Substitutions in a nanobody directed at a DUF4286 protein

The target was a DUF4286 domain-containing protein from Bacteroidota.

Target sequence: MIIYNETIIVEETIYDEWLTWMKEVHIPAVMATGLFKSFQILKVIDSPNEGVTSCVQYYTEKLEHINTYFTEHLSGLNAVHQQRYENKFVIFNTLMESVD

Starting nanobody, numbered sequentially along the chain: QVQLQESGGGLVQPGGSLRLSCAASGFDLFYNQMSWVRQAPEKGLEWVSTIEPGGGGAYYKDSVKGRFTVSRDNAKNTLYLQMNSLKPEDAAQYYCARGAFGGGFGGRVPFDLRGQGTQVTVSS

Backbone model:
């Protein structure tokens, strides 16, 4: 199982609105690509106090789905997120594989 | 061993151009979001540009938009920063970095790997 993880730190003042938008708009759009079988969104408990830290994890069985996502979909989806929340978030991505 | 090696810095007159290179080893640039950051004397790190994994959607600090272009050559595993119309305020040590981000609040750039940097000097 391959996990595409996005760690997203947002300003505290926009977190509730951002989370709603993520759940209702952005994550559904990512899932609509058909490249991921499931997702999970997580909030980091007691993160350092420079904003609110969340992780969104997208699950797929094939690295080629990641290649397709990165070449065909990521830039369009990221552009919408960037335009909406410019200068109010930090994002860090990590590509992982299950070891169990 | 994972490494980033910047090159291409130098001395240039205002209005001049430079192209910075960042050779990556030990990991595949294709799968990684990459950034250029810079540090002027007695200042903190400043985010300059970010390029997405894969297809290369790119984002820029406002003060460099239209003058700087980030790109990658995945076959050579190399990141580039083309800098045109250079200004004295662009003078800094430039680093490529693996990790975050699109210009977050407070100007911080989290990254898990950075090179040694290359110096860009702009003087008349």

All structures and effects on binding were predicted by computation, not measured.

In the Y31Q/F105H variant, predicted recognition of the target was far poorer than in the starting nanobody. Y31, in CDR1, had rested against target L63, I66, N67, F70 and L95 and hydrogen-bonded to N67. F105, in CDR3, had lain against target I9, V10, E11 and E50. With both replaced by smaller, more polar residues, the nanobody could not be placed reliably on the target. At least one of the original rings probably mattered, and the starting sequence remained the current lead.

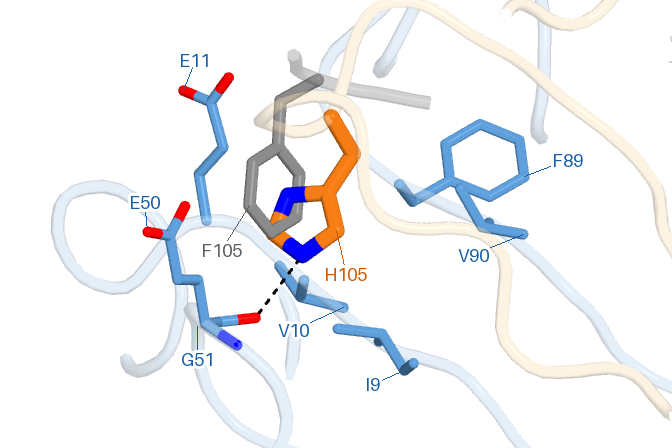
F105H is shown with target I9, V10, E11, E50, F89 and V90, with the old side chain gray, the new one orange and the target residues blue. Throughout, dashed lines are the polar contacts of just the one model drawn; the description keeps to bonds found in a majority of the models.

The G103S/F105W variant, modelled in complex with the target, seemed about as good a binder as the current lead. In CDR3, G103 had only grazed target N87 and F89, whereas serine hydrogen-bonded to their backbones and to Q82. W105 kept target I9, E11 and E50, gave up V10, reached G51, N87 and K88, and hydrogen-bonded to E11. A larger aromatic residue was apparently tolerated in this pairing, but the new bonds brought no net gain, and neither substitution was kept.

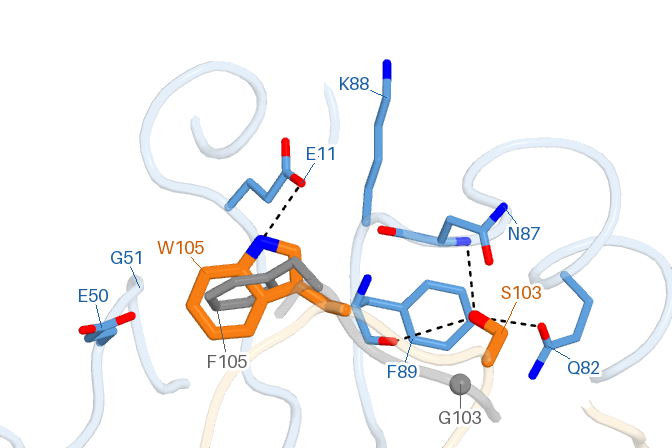
G103S/F105W is shown with target E11, E50, G51, Q82, N87, K88 and F89.

The G54Y/R98W variant's predicted grip on the target was looser than before. Y54, in CDR2, made fuller contact with target F70 than glycine had, and W98, in CDR3, reached target F92 where arginine had found no steady partner. However, the nanobody shifted, and although its W47 and Y59 gained contacts, its F30 left target N67, F70 and T71. The added bulk may have favored a poorer seating, and the design was set aside.

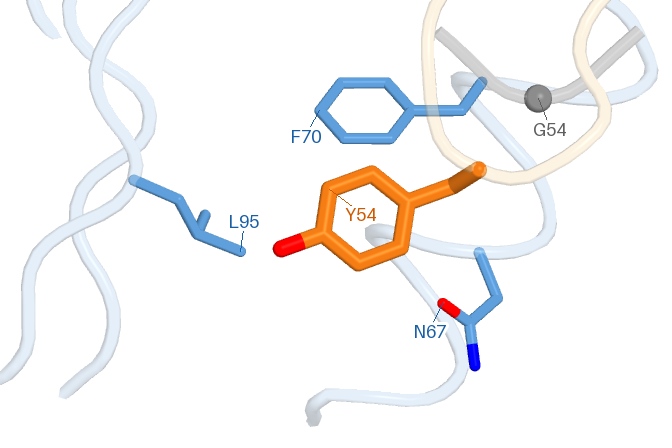
G54Y is shown with target N67, F70 and L95.

In the A100G/F101R variant, computed recognition of the target was far better. Within CDR3, F101 had only brushed target F89, V90 and I91. Arginine lay against target N78 and I91, hydrogen-bonded to Q82, and paired its backbone with that of I91. Its long stem and polar tip plausibly suited a site between a nonpolar strand and the amide side chains of a helix. Glycine gave up most of alanine's contact with target F92 but may have let the loop settle closer. The two contributions could not be separated, and both substitutions were carried forward in the new lead.

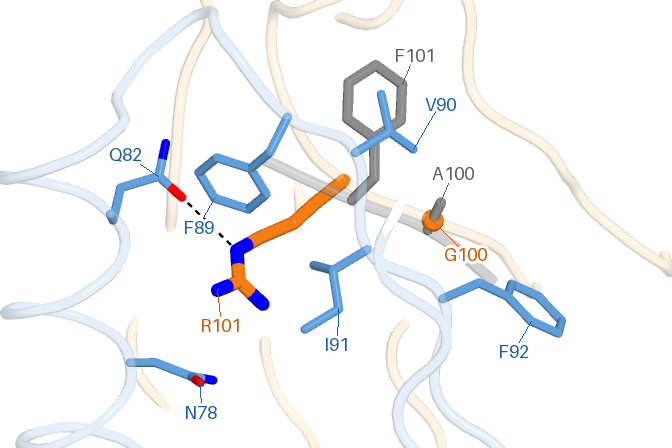
A100G/F101R is shown with target N78, Q82, F89, V90, I91 and F92.

Modelled with the target, the P53Y/G54H variant appeared a far weaker binder than the current lead. In CDR2, P53 had sat against target F70 and L74, with G54 just skimming F70. After the change, no dependable binding arrangement emerged. Adjacent rings may have crowded the target helix, or the loop may have lost a shape that proline and glycine supported. The pair was discarded.

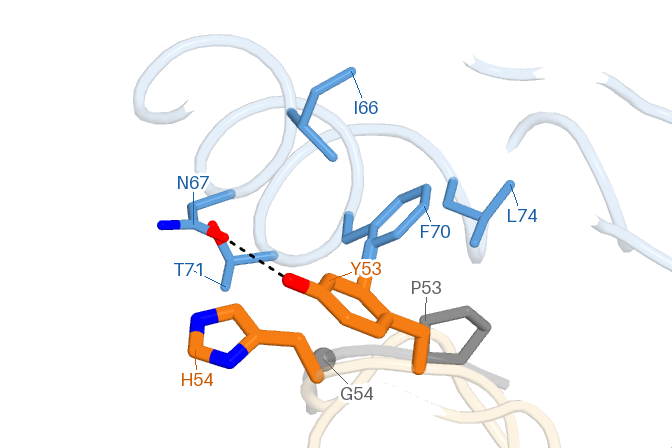
P53Y/G54H is shown with target I66, N67, F70, T71 and L74.

The Y59Q variant's grip was predicted to be much looser. Glutamine at this CDR2 position still touched target Q82, as tyrosine had, but contacts changed elsewhere. Binder F30 and G55 gained contacts with target F70, while F30 left target T71, binder E52 left target L74, and binder Q33 lost its hydrogen bond to the backbone of target I91. The tyrosine may therefore have helped to position the whole nanobody, and it was retained.

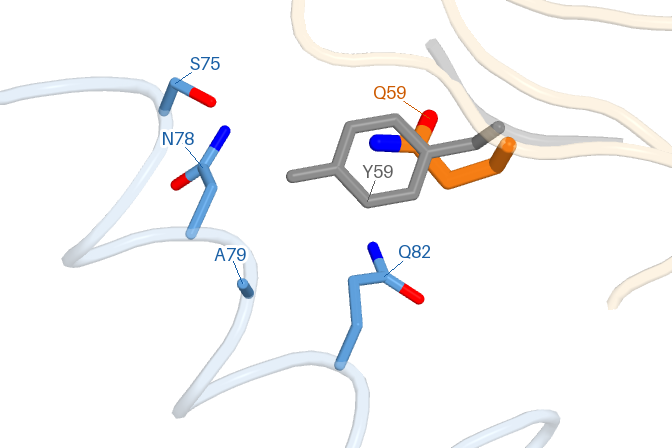
Y59Q is shown with target S75, N78, A79 and Q82.

With G100Y, predicted recognition of the target was far poorer. Glycine at this CDR3 position had made only glancing contact with target I91 and F92, and tyrosine did little more, also brushing V90. No important contact disappeared, so the contacts did not explain the result. One possibility is that the loop needed a small residue here to fold comfortably. Glycine stayed.

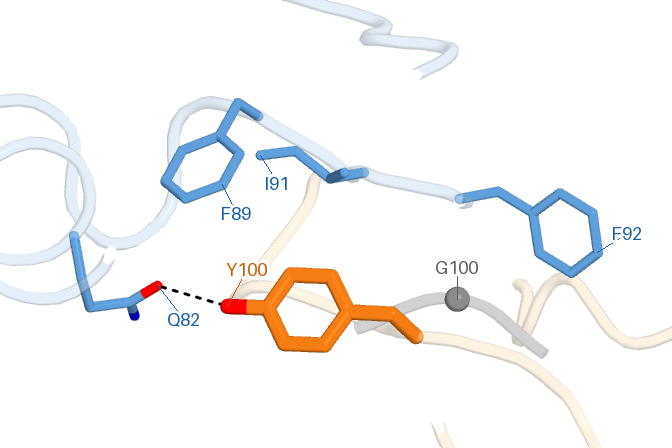
G100Y is shown with target Q82, F89, I91 and F92.

The R101M/G103L variant seemed a much weaker binder in the modelled complex. Methionine still touched target I91 but lost arginine's contact with N78, its hydrogen bond to Q82 and its backbone pairing with I91. Leucine, further along CDR3, scarcely reached target F89 and V90, and binder G104 lost its backbone hydrogen bond to F89. The result was consistent with a need for arginine's polar tip, although leucine could equally have distorted the loop. The current lead was unchanged.

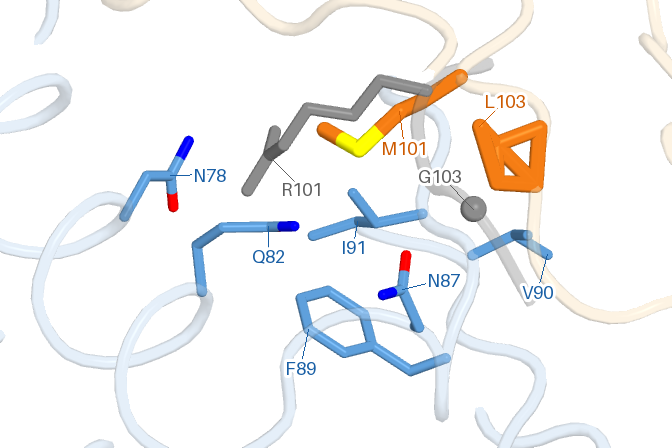
R101M/G103L is shown with target N78, Q82, N87, F89, V90 and I91.

The Y31H/P53W variant's computed hold on the target was far looser. Histidine made no lasting contact with the largely nonpolar patch that Y31 had covered, and tryptophan touched target F70 but no longer L74. Binder F30 also came away from target N67 and T71. CDR1 thus seemed to have disengaged, whether because the smaller ring fitted poorly or because the large one in CDR2 held it off. Neither substitution was adopted.

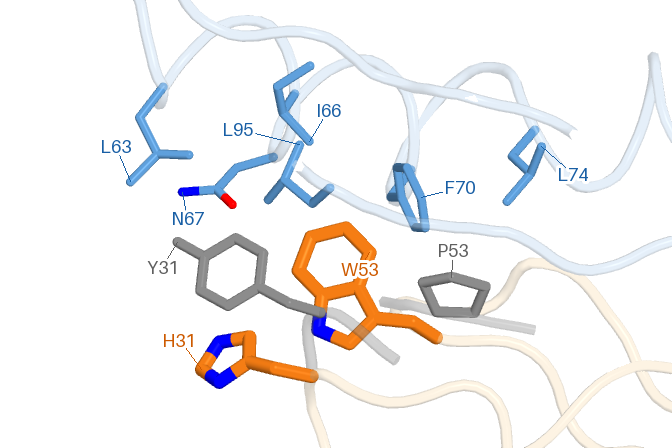
Y31H/P53W is shown with target L63, I66, N67, F70, L74 and L95.

In the G102Y/P110Y variant, modelled recognition was poorer. Of these CDR3 residues, Y102 rested on target F89 and V90, which glycine had hardly reached, while Y110 exchanged proline's contact with target V90 and F92 for a faint one with N49. The backbone hydrogen bonds from binder R101 to target I91 and from binder G104 to target F89 both disappeared. New side-chain contact apparently did not make up for these losses, and the design was dropped.

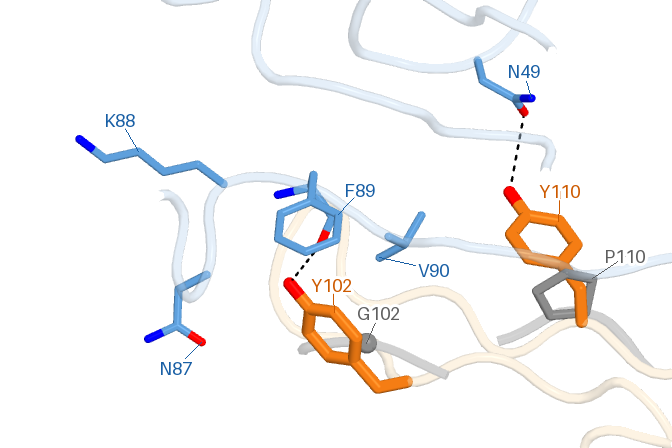
G102Y/P110Y is shown with target N49, N87, K88, F89 and V90, with the old binder laid onto the new pose.

The F30Y variant, modelled on the target, seemed essentially no different as a binder. In CDR1, phenylalanine had leaned on target N67 and T71, and tyrosine hydrogen-bonded to both. Binder Q33 and E52 gained bonds to target N93, but E52 left target L74 and S75, and binder Y31 left target I66. The gains and losses may have cancelled, and F30 was kept.

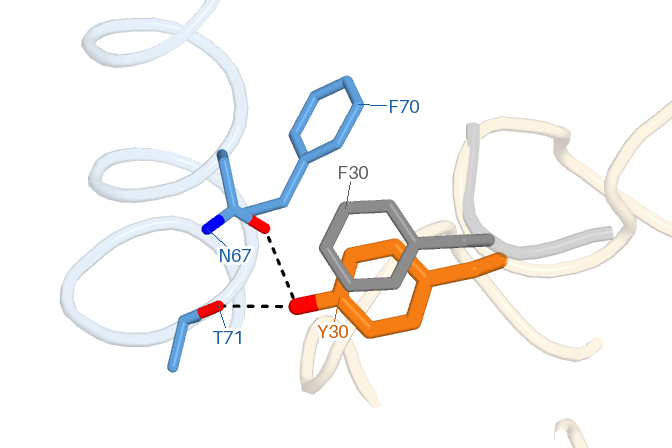
F30Y is shown with target N67, F70 and T71.

The E52H/Y59Q variant's expected grip was much looser than that of the current lead. In CDR2, histidine preserved glutamate's contact and hydrogen bond with target N78 but not its contacts with L74 and S75. Q59 again touched target Q82. Because Y59Q alone had already caused a large predicted loss, the design said little about histidine itself, and it was not pursued.

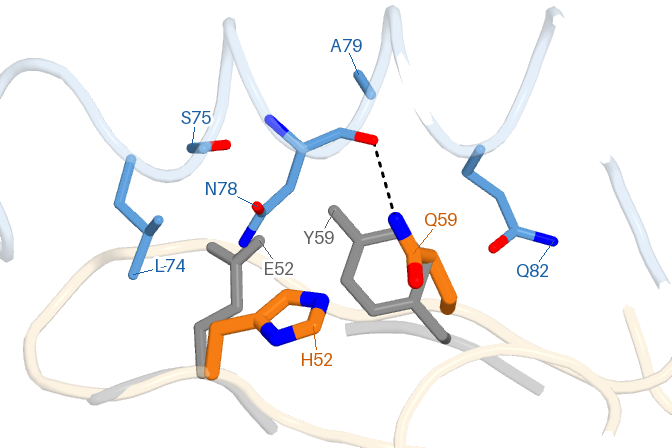
E52H/Y59Q is shown with target L74, S75, N78, A79 and Q82.

In the Y31D variant, recognition of the target was predicted to be far poorer. Where tyrosine had spanned target L63, I66, N67, F70 and L95, aspartate left the nanobody without a well-defined position. A short, charged side chain covers little nonpolar surface and is costly to remove from water, which probably explained the loss. This single substitution showed that the prediction depended on Y31 itself, and tyrosine remained.

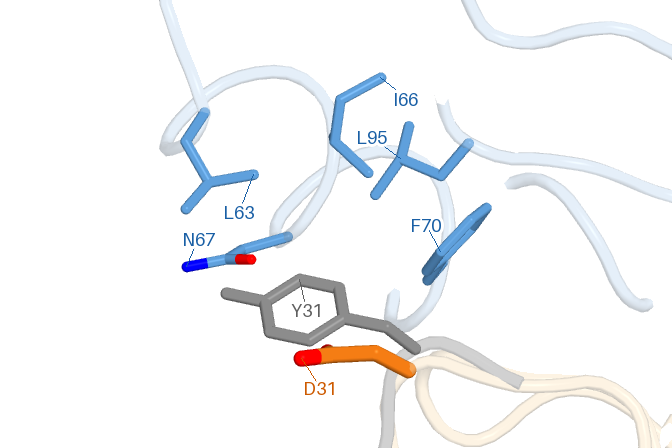
Y31D is shown with target L63, I66, N67, F70 and L95, with the variant laid onto the earlier design's pose.

The modelled F105R variant appeared a far weaker binder. In the current lead, F105 nestled among target I9, V10, E11, E50, G51, F89 and V90. Arginine retained only E11, and the neighboring binder G104 lost its backbone bond to target F89. Despite the nearby glutamates, no salt bridge formed, suggesting that this site rewarded a broad nonpolar ring more than a complementary charge. The substitution was rejected.

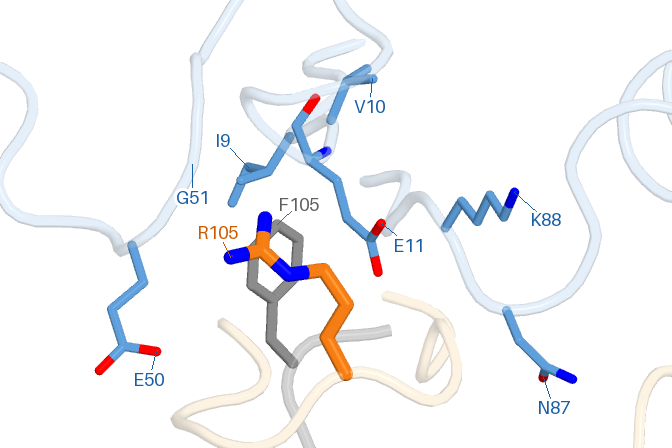
F105R is shown with target I9, V10, E11, E50, G51, N87 and K88.

The Y59L variant's predicted hold was far looser than before. Leucine maintained the contact from CDR2 to target Q82, yet binder E52 left target S75, binder R101 no longer lay against target I91, and binder G104 lost its bond to target F89. Since neither polar glutamine nor nonpolar leucine could stand in for tyrosine, its ring or hydroxyl probably contributed something that the local contacts did not reveal. The current lead stood.

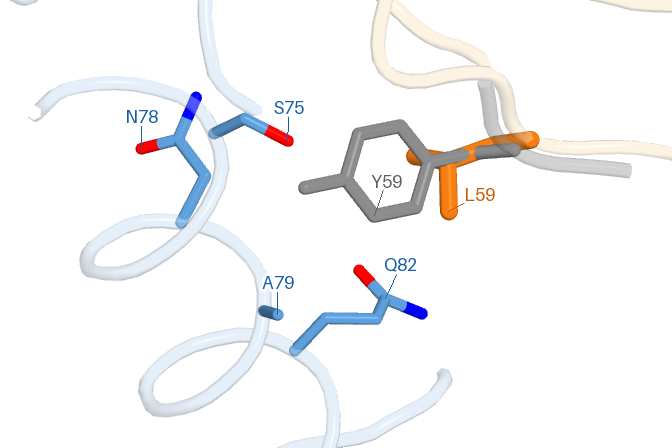
Y59L is shown with target S75, N78, A79 and Q82.

In the P53M variant, computed recognition of the target was better. Proline had touched only target F70 and L74 in the helical region. Methionine kept F70, released L74 and extended from CDR2 to the target's strand residues Y4, N93 and T94. Binder Q33 moved its hydrogen bond from the backbone of target I91 to that of N93, and binder F30 regained target F70, although binder E52 left target L74 and S75. A flexible, unbranched side chain could plausibly fill space beyond proline's reach. This design became the current lead, adding P53M to A100G/F101R.

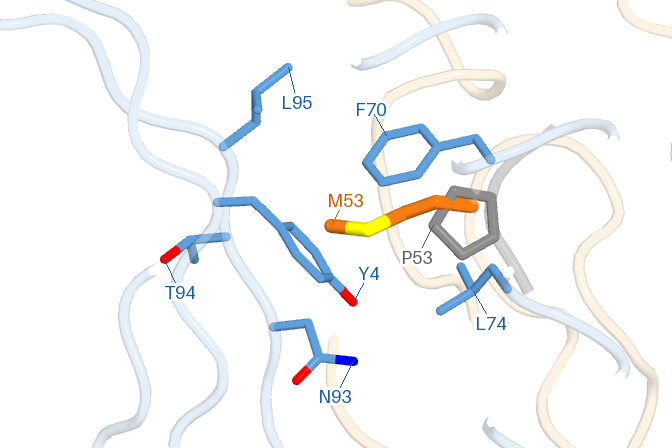
P53M is shown with target Y4, F70, L74, N93, T94 and L95.

The Y31M variant, modelled in the complex, seemed a much weaker binder than this new lead. Of the patch that tyrosine had covered, methionine only grazed target N67 and L95, and the hydrogen bond to N67 was gone. Binder F30 lost target N67 and F70, and binder M53 lost target T94. Nonpolar character alone appeared insufficient at this CDR1 position, which probably relied on tyrosine's shape and hydrogen bonding together. Y31 was kept.

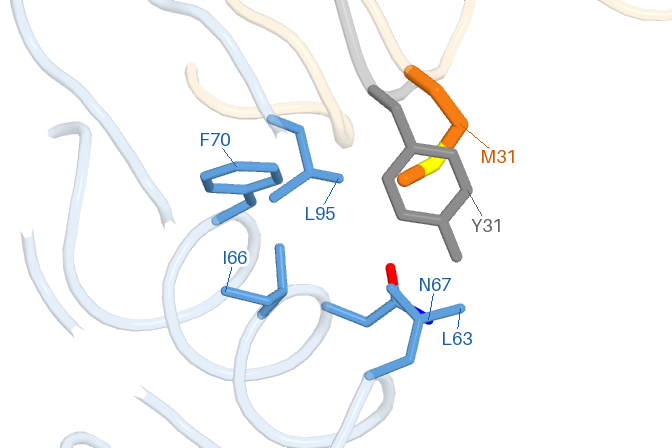
Y31M is shown with target L63, I66, N67, F70 and L95.

The F105E variant's grip was computed to be looser. Glutamate held none of phenylalanine's contacts steadily. Elsewhere in CDR3, G104 lost its backbone bond to target F89, and R108 lost a salt bridge to target E50. Repulsion from target E11 and E50 may have contributed, but arginine had also fared badly here, so loss of the ring was the likelier common cause. The substitution was not carried forward.

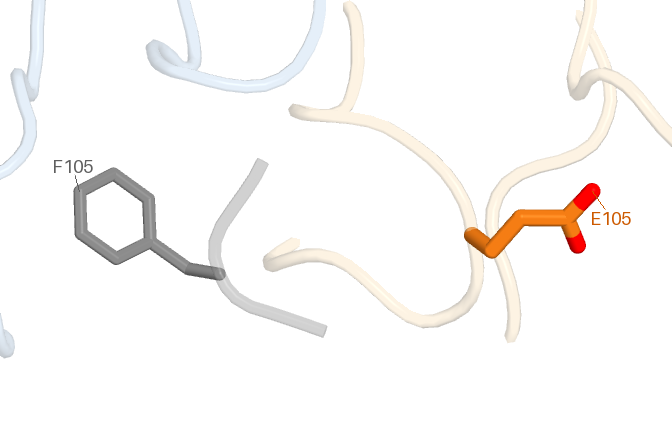
F105E is shown with the old binder laid onto the new pose and no target residue near enough to be drawn.

In the R108Y/P110L variant, predicted recognition was far poorer. Tyrosine exchanged the salt bridge with target E50 for contact with N49 and V90, while leucine touched target V90 and F92 as proline had. Earlier in CDR3, R101 ceased to rest against target I91, and G104 lost its bond to target F89. Removing either the charge pair or proline's rigidity could have unsettled the loop, and the current lead was retained.

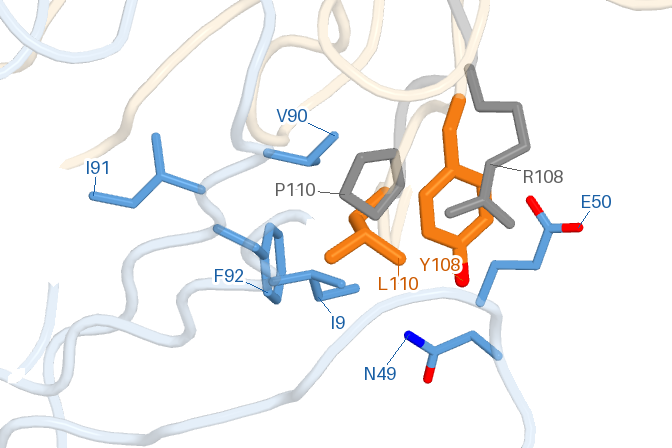
R108Y/P110L is shown with target I9, N49, E50, V90, I91 and F92.

The best design overall was thus P53M/A100G/F101R. Its interface was modelled with confidence, and it was predicted to bind far better than the starting nanobody.

Final sequence: QVQLQESGGGLVQPGGSLRLSCAASGFDLFYNQMSWVRQAPEKGLEWVSTIEMGGGGAYYKDSVKGRFTVSRDNAKNTLYLQMNSLKPEDAAQYYCARGGRGGGFGGRVPFDLRGQGTQVTVSS

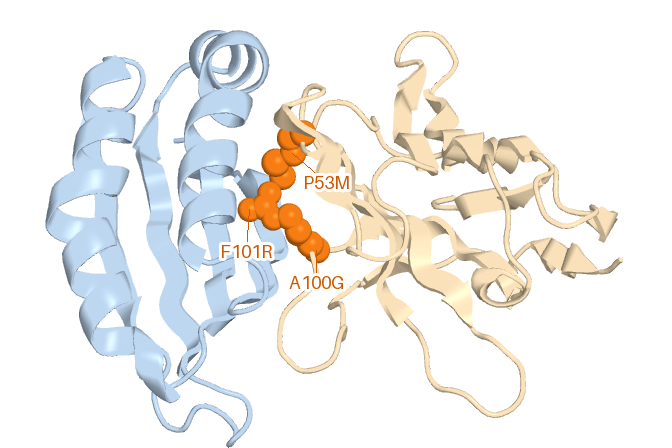
The whole final complex is shown with the target pale blue, the binder pale orange and the side chains that differ from the start as orange spheres.

Taken together, the predictions favored a binder with aromatic anchors on separate parts of the target. Tyrosine at binder position 31 covered the patch around target L63, I66, F70 and L95 while bonding to N67. Phenylalanine at 105 occupied the site around target I9, V10, F89 and V90, where tryptophan was also tolerated alongside G103S. Tyrosine was likewise preferred at 59, beside target Q82, whereas position 30 accepted either phenylalanine or tyrosine.

Between these anchors, the predictions favored long, flexible side chains: methionine at binder position 53, reaching from target F70 toward Y4, N93 and T94, and arginine at 101, together with glycine at 100, linking target Q82 and I91. They also favored keeping the CDR3 backbone paired with target F89 and I91, with binder R108 near target E50 and binder P110 over target V90 and F92. The changes to avoid were smaller or nonaromatic replacements at 31 and 59, a charge of either sign at 105, a bulky ring at 100 and, less certainly, added rings at 53 and 54. Every design that broke the backbone bond between binder G104 and target F89 was predicted to bind more weakly, whatever side-chain contacts it gained.